The target is a thiol-disulfide isomerase/thioredoxin from Rhodobacterales.

Target sequence: MRWFISVVLYTALVLGANAQGADPAAIAQLREGSMRKLTLAESPQPVPQVAFTDAQGRELHLGDWSGKHVLVNFWATWCAPCRKELPALDALNRDLGGETFEVVTIAVGRNPLPAIERLFSELGVEHLPVYLDTRMELARAMGVLGLPVTVILDPQGREIARMTGDAEWDSDSARAIVAALTADADSAVQAPE

Starting binder: SEDEEKEFKLALKYQKEFLKQNGLEGSVEFDEDDEEDKDLFMDYYYNVYEHNPDFRKFLRRVQ

The two are predicted to dock like this:
Amino acid sequence: MRWFISVVLYTALVLGANAQGADPAAIAQLREGSMRKLTLAESPQPVPQVAFTDAQGRELHLGDWSGKHVLVNFWATWCAPCRKELPALDALNRDLGGETFEVVTIAVGRNPLPAIERLFSELGVEHLPVYLDTRMELARAMGVLGLPVTVILDPQGREIARMTGDAEWDSDSARAIVAALTADADSAVQAPE
Amino acid sequence: SEDEEKEFKLALKYQKEFLKQNGLEGSVEFDEDDEEDKDLFMDYYYNVYEHNPDFRKFLRRVQ
């Protein structure tokens, strides 16, 4: 009796575990408008474990977000297209951020905290924590040349997608892509077919 | 100085041309007459672009 129950539980867990996340081909089909610039990796790629900080100077690494998909955005206060997309990134994190997904915006280079705080206030940004790559070491290691650059990490902290340039991150396309990437939370299964 | 202004204009020219070739046109826009923004750009240029292998390859081609 104990053995039979264990086999049933193992079988159910295996079936549930086979839902690994969205197929890259399925994600590619969801890209519309500015989201067509999103480049999908053929396989997940490791990212460098280079330190950056929060607003209080506490050391962080991208691996600290293991367990969820992370949309990592590299920006700066002086970068006009970066500022243009911040409200959309804020809305995305407000609406979809949680246990399975998070938007992480990282200011590259010299960005005084009062300047960031003023900009966020002016833009109505309320759901983006402040992170800093002041020495630009993370941006260099990630191959970030222009700004903005956005990188999507899987729950193992590996790069699965990248966008160079700004995008409408709160569009239906962007939201559908995030929902499909986190589809073990049932979003993609609920779509009519 | 005049040398600093020439350096800025050349760096800006190379950065814009490189970004355009890589589909990033307009991705690094700032106030080119603001001395603080110019300083921040030059800091970014020397710390990021000059350490990027693709940018160095581009520079060899146009220099």

All structures and binding effects here are computed predictions, and none has been tested by experiment.

The binder's Phe18, in its first helix, rests against target Leu145. Does the F18L variant show enhanced affinity over the starting design?

Prediction: No, diminished. The variant has no reliable modelled position on the target, perhaps because leucine covers Leu145 less well than the larger ring. Phe18 stays.

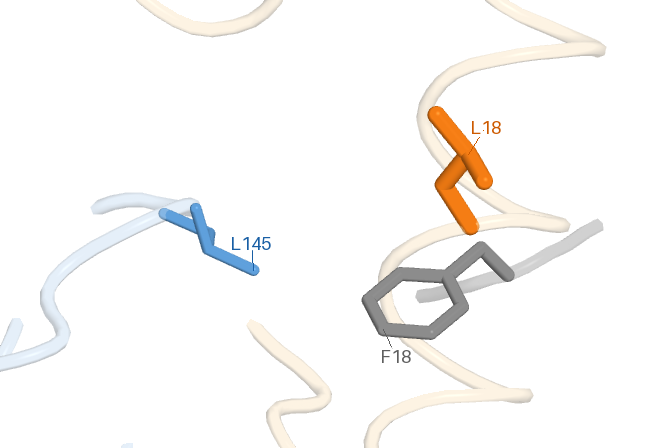
F18L beside target Leu145, with the old side chain gray, the new one orange and target residues blue. Each close-up shows one of several predicted models, with close polar atoms joined by dashes; the text goes by what most predictions agree on, which may be fewer bonds.

In the binder's second helix, Tyr44 touches target Trp78, Val108, Met136 and Leu147 and hydrogen-bonds to the backbone of Leu145. Is Y44K a gain-of-affinity substitution?

Prediction: No, it reduces affinity sharply and is dropped. No convincing complex forms, probably because lysine puts a flexible, charged chain among nonpolar groups that suit a ring.

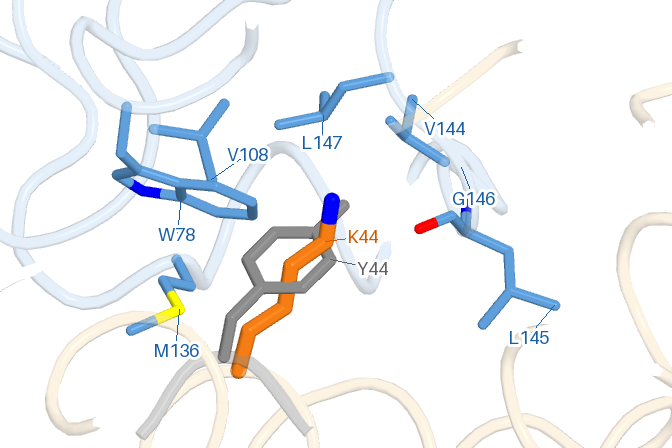
Y44K overlaid on the earlier pose, near target Trp78, Val108, Met136 and Leu147.

Binder Leu19, in the first helix, only grazes target Gly146, while Tyr44 makes the contacts just described. Would L19E+Y44N help or hurt the interaction with the target?

Prediction: Hurt, badly. The binder's placement becomes uncertain, and the pair is discarded. Losing the tyrosine ring could be enough to explain this, though the new charge at position 19 may contribute.

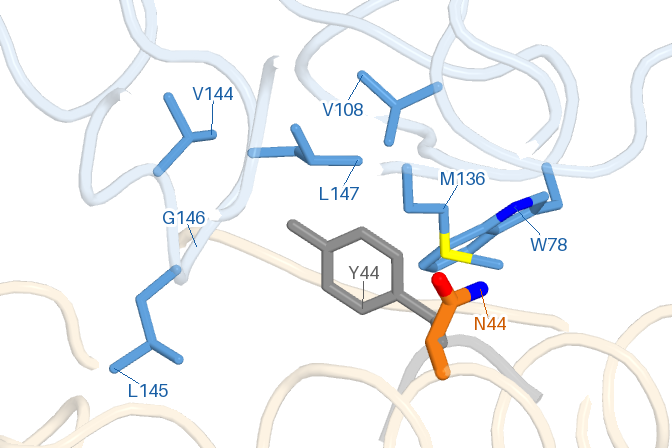
Y44N overlaid on the earlier pose, near target Trp78, Met136, Leu145 and Leu147.

Asp43, in the binder's second helix, brushes target Arg110 and Met136, and its loop residue Asn52 lies against target Leu145. Is D43F+N52I likely to hurt the interaction?

Prediction: Yes, it likely hurts a great deal. No dependable pose emerges, and neither substitution is kept. Removing a negative charge near Arg110 may be costly, but this round cannot separate the two changes.

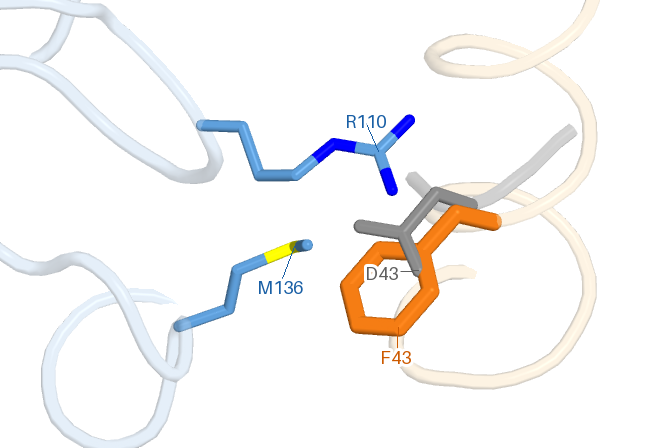
D43F overlaid on the earlier pose, beside target Arg110 and Met136.

A helical turn beyond Asp43, binder Asn47 touches target Met136, and its backbone hydrogen-bonds to target Arg140. What happens to binding in the D43Q+N47W variant?

Prediction: It likely goes far down, so the starting design stands. The model cannot place this binder with confidence. Tryptophan may be too bulky here, or the lost charge at position 43 may matter.

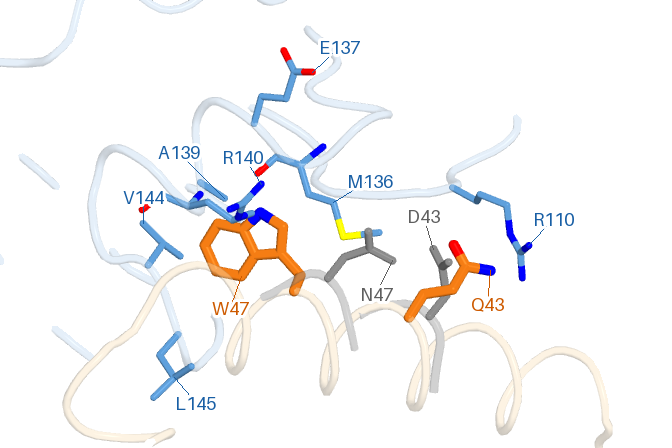
D43Q+N47W overlaid on the earlier pose, near target Arg110, Met136 and Arg140.

The binder's loop residue Glu29 shares a backbone-to-backbone hydrogen bond with target Ala80, and Asp43 still sits near target Arg110. Does E29Q+D43K show enhanced affinity over the best design so far?

Prediction: No, greatly diminished. The pair leaves no trustworthy pose and is set aside. Glutamine could make the same backbone bond, so suspicion falls on a positive lysine facing Arg110. Each replacement of Asp43 has fared poorly, though always alongside another substitution.

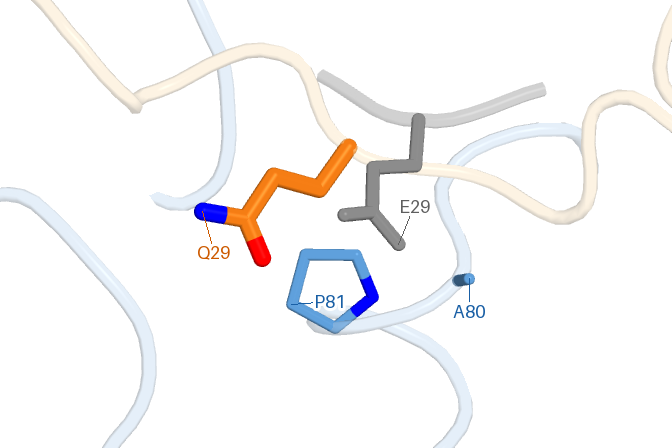
E29Q beside target Ala80 and Pro81.

In the same binder loop, Ser27 makes only glancing contact with target Pro81, Gly146, Leu147 and Pro148. Is S27M a gain-of-affinity substitution?

Prediction: No, affinity is essentially unchanged. Methionine settles against target Gly146, Leu147, Thr164 and Gly165, and the contacts do not explain why this extra packing brings no benefit. Ser27 remains.

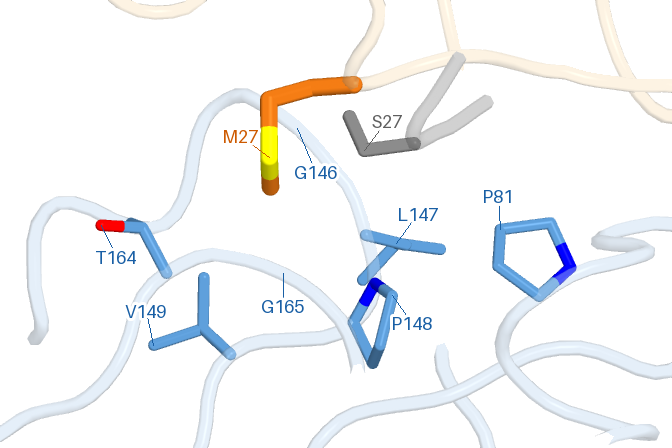
S27M among target Gly146, Leu147, Thr164 and Gly165.

The binder's loop residue Leu24 leans on target Thr164, and Val48, in its second helix, meets target Met136 and Leu145. Would L24Y+V48I help or hurt the interaction?

Prediction: Help, greatly, making this the best design so far. Tyr24 reaches target Gly146 as well as Thr164, while Ile48 keeps valine's partners. Binder Leu19 now presses on Gly146, and binder Val28 lets go of it. Larger side chains plausibly cover this uncharged surface better, but neither substitution can be credited alone.

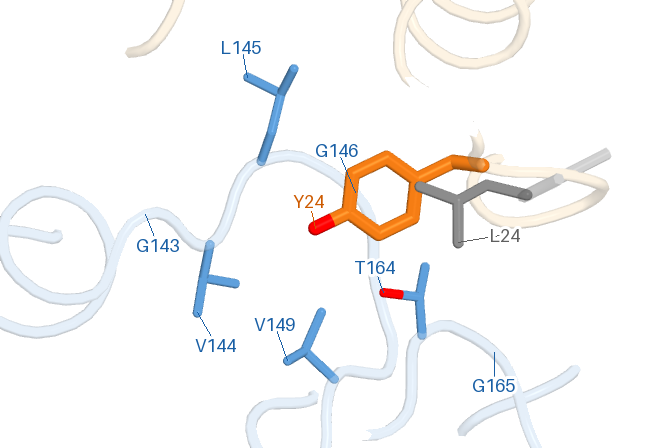
L24Y near target Gly146, Thr164 and Gly165.

In this design, binder Tyr44 still contacts target Trp78, Val108, Met136 and Leu147 and bonds to the Leu145 backbone. Is Y44L likely to hurt the interaction?

Prediction: Yes, it likely hurts severely. The binding arrangement becomes uncertain, and Tyr44 is retained. Being hydrophobic seems insufficient here: leucine lacks both the ring's reach and the hydrogen-bonding hydroxyl.

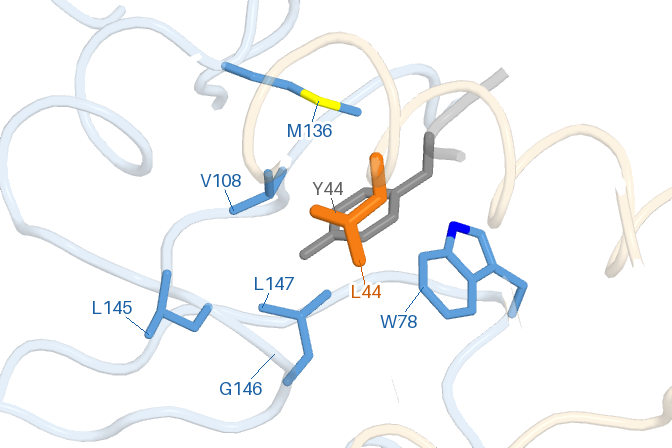
Y44L among target Trp78, Val108, Met136, Leu145 and Leu147.

Asp37, in the binder's second helix, touches target Trp78 and now forms a salt bridge with target Arg83. What happens to binding in the D37M variant?

Prediction: It likely falls steeply, and the substitution is dropped. With no reliable pose, the cause is uncertain. Methionine cannot form the salt bridge, and its long side chain may crowd the surface around Trp78.

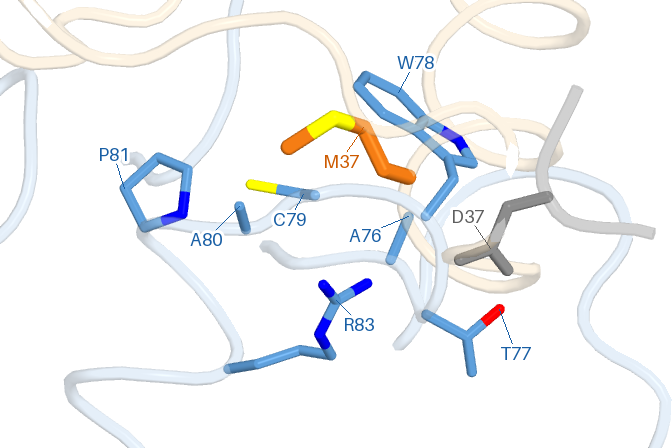
D37M overlaid on the earlier pose, near target Trp78 and Arg83.

The binder's loop residue Phe30 also lies against target Trp78. Does the F30V variant show enhanced affinity over the best design so far?

Prediction: Yes, enhanced, and Val30 is carried forward. Valine still touches Trp78, so the contacts alone do not account for the gain. A compact side chain may fit more easily beside the large tryptophan ring.

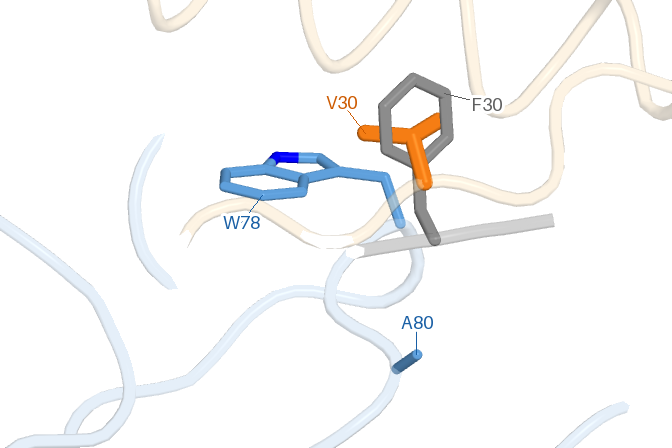
F30V beside target Trp78 and Ala80.

Binder Asp37 still meets target Trp78 and Arg83, while binder Asn47 touches target Met136 and hydrogen-bonds to Arg140. Is D37A+N47E a gain-of-affinity pair?

Prediction: Yes, affinity improves, and both are kept. Ala37 holds on to Trp78 without the Arg83 salt bridge, and Glu47 stays on Met136 while forming a salt bridge with Arg140. Either could drive the gain. Since the charge at position 37 is dispensable in this pair, methionine's trouble was more plausibly its size.

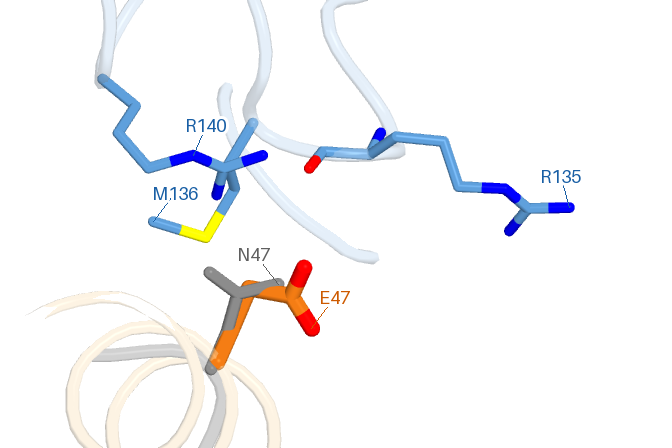
N47E near target Arg135, Met136 and Arg140.

Back in the binder's loop, Glu25 hydrogen-bonds through its backbone to target Thr164. Would E25L help or hurt the interaction?

Prediction: Help, so Leu25 joins the best design so far. It keeps the backbone bond and lies against target Lys37, whose long carbon chain can suit a nonpolar partner. Next door, binder Tyr24 gains packing against target Gly165 and hydrogen bonds to the backbones of Pro148 and Gly165. Binder Glu47 loses its salt bridge with Arg140, a loss apparently outweighed by the better-seated loop.

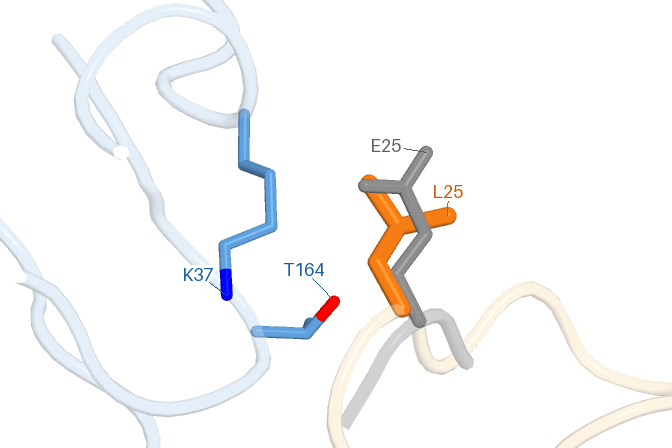
E25L beside target Lys37 and Thr164.

Binder Tyr24 now touches target Gly146, Leu147, Thr164 and Gly165 and hydrogen-bonds to the backbones of Leu147, Pro148 and Gly165. Leu40, in the binder's second helix, contacts target Trp78, Arg110 and Pro112. Is Y24M+L40W likely to hurt the interaction?

Prediction: Yes, it likely hurts a lot, and neither is adopted. Met24 touches only target Leu145, while Trp40 keeps Arg110 and Pro112 but trades Trp78 for target Thr77 and Ala115. Binder Leu25 leaves Lys37. Binder Ser27 gains a backbone bond with target Leu147, and Tyr44 regains target Val108, but these seem poor compensation for losing Tyr24's hydrogen bonds and a hold on Trp78.

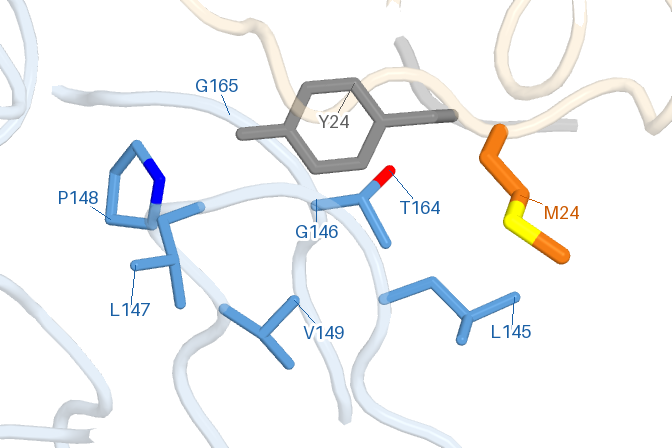
Y24M near target Leu145, Leu147, Pro148 and Gly165.

With Tyr24's network intact, binder Glu47 touches only target Met136. What happens to binding in the Y24T+E47Y variant?

Prediction: It likely drops sharply, so both are left behind. Thr24 scarcely reaches target Thr164, while Tyr47 lies against target Arg135 and Met136 and bonds to the Arg135 backbone. Elsewhere in the binder, Ser27 gains a backbone bond with target Leu147 and Val28 meets Trp78, but Leu25 loses its bond to Thr164 and Ile48 leaves Met136. Removal of Tyr24, shared with the previous round, is the likeliest cause, though it is not isolated.

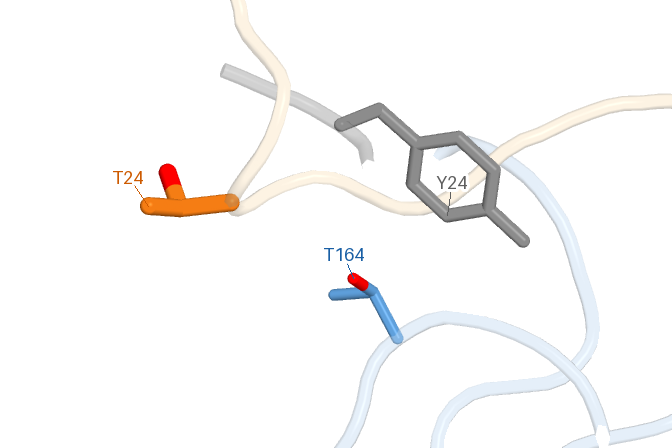
Y24T beside target Thr164, with the old binder overlaid on the new pose.

Glu4, in the binder's first helix, has no consistent contact with the target, and Glu47 rests on target Met136. Does E4D+E47D show enhanced affinity over the best design so far?

Prediction: No, diminished, and both glutamates stay. Asp47 keeps Met136 and even forms a salt bridge with target Arg140, so the contacts do not explain the decline. Aspartate favors helices less than glutamate does, which could matter at either position.

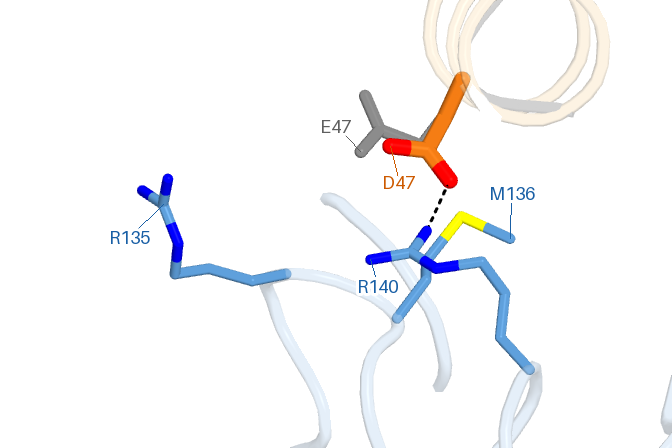
E47D near target Arg135, Met136 and Arg140.

Binder Leu19 now sits against target Leu145 and Gly146. Is L19F a gain-of-affinity substitution?

Prediction: No, it reduces affinity greatly, and Leu19 stays. Phenylalanine keeps the same partners, binder Val28 picks up target Trp78, and binder Glu47 regains its salt bridge with Arg140. However, Tyr24 loses its packing against target Leu147 and Gly165 and its hydrogen bond to Gly165. The bulkier ring probably nudges the tyrosine out of place.

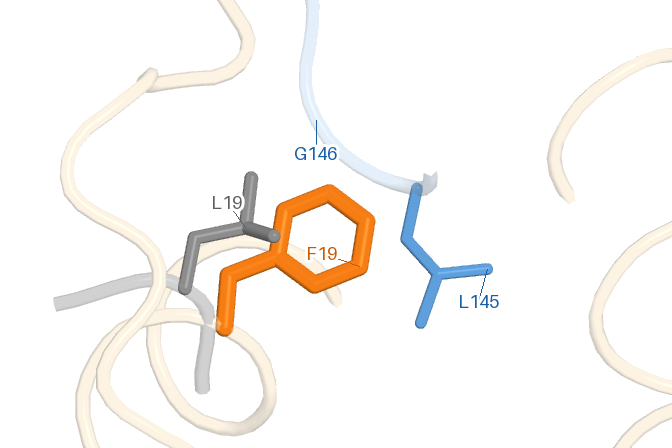
L19F beside target Leu145 and Gly146.

The best design overall carries L24Y+E25L+F30V+D37A+N47E+V48I. It is predicted to bind far better than the start, and its interface is modelled with confidence.

Final binder: SEDEEKEFKLALKYQKEFLKQNGYLGSVEVDEDDEEAKDLFMDYYYEIYEHNPDFRKFLRRVQ

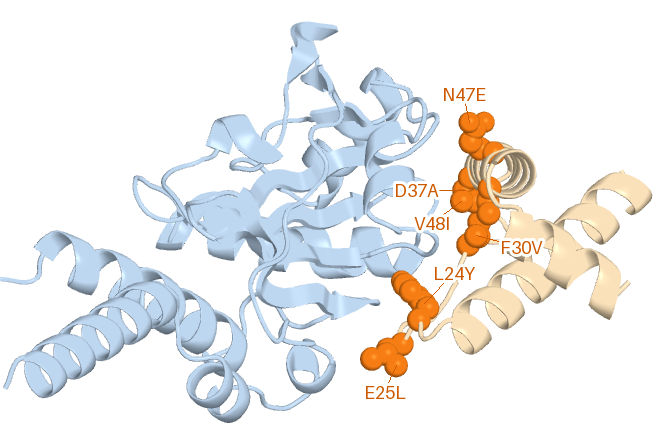
The final complex, with the target pale blue, the binder pale orange and side chains that differ from the start as orange spheres.

So what does this target want from a binder? The predictions favor tyrosines at binder positions 24 and 44, each combining ring packing with hydrogen bonding to the target's backbone. Around target Trp78, they favor compact Val30 and Ala37 alongside Leu40 and Phe41. Aliphatic side chains suit the other nonpolar contacts: Leu19 by target Leu145 and Gly146, Ile48 by Met136 and Leu145, and Leu25 by Lys37.

The binder's loop adds backbone hydrogen bonds from Leu25 to target Thr164 and from Glu29 to Ala80. Acidic side chains complement the target's arginines, with binder Glu36 pairing with Arg118 and Asp43 with Arg110, while Glu47 sits on target Met136.

The predictions argue against replacing either tyrosine, shrinking Phe18, or adding bulk at positions 19 and 37, and, less certainly, against removing the charge of Asp43 or placing large rings at 40 and 47. They favor keeping both tyrosines well seated over gaining an extra contact or salt bridge elsewhere.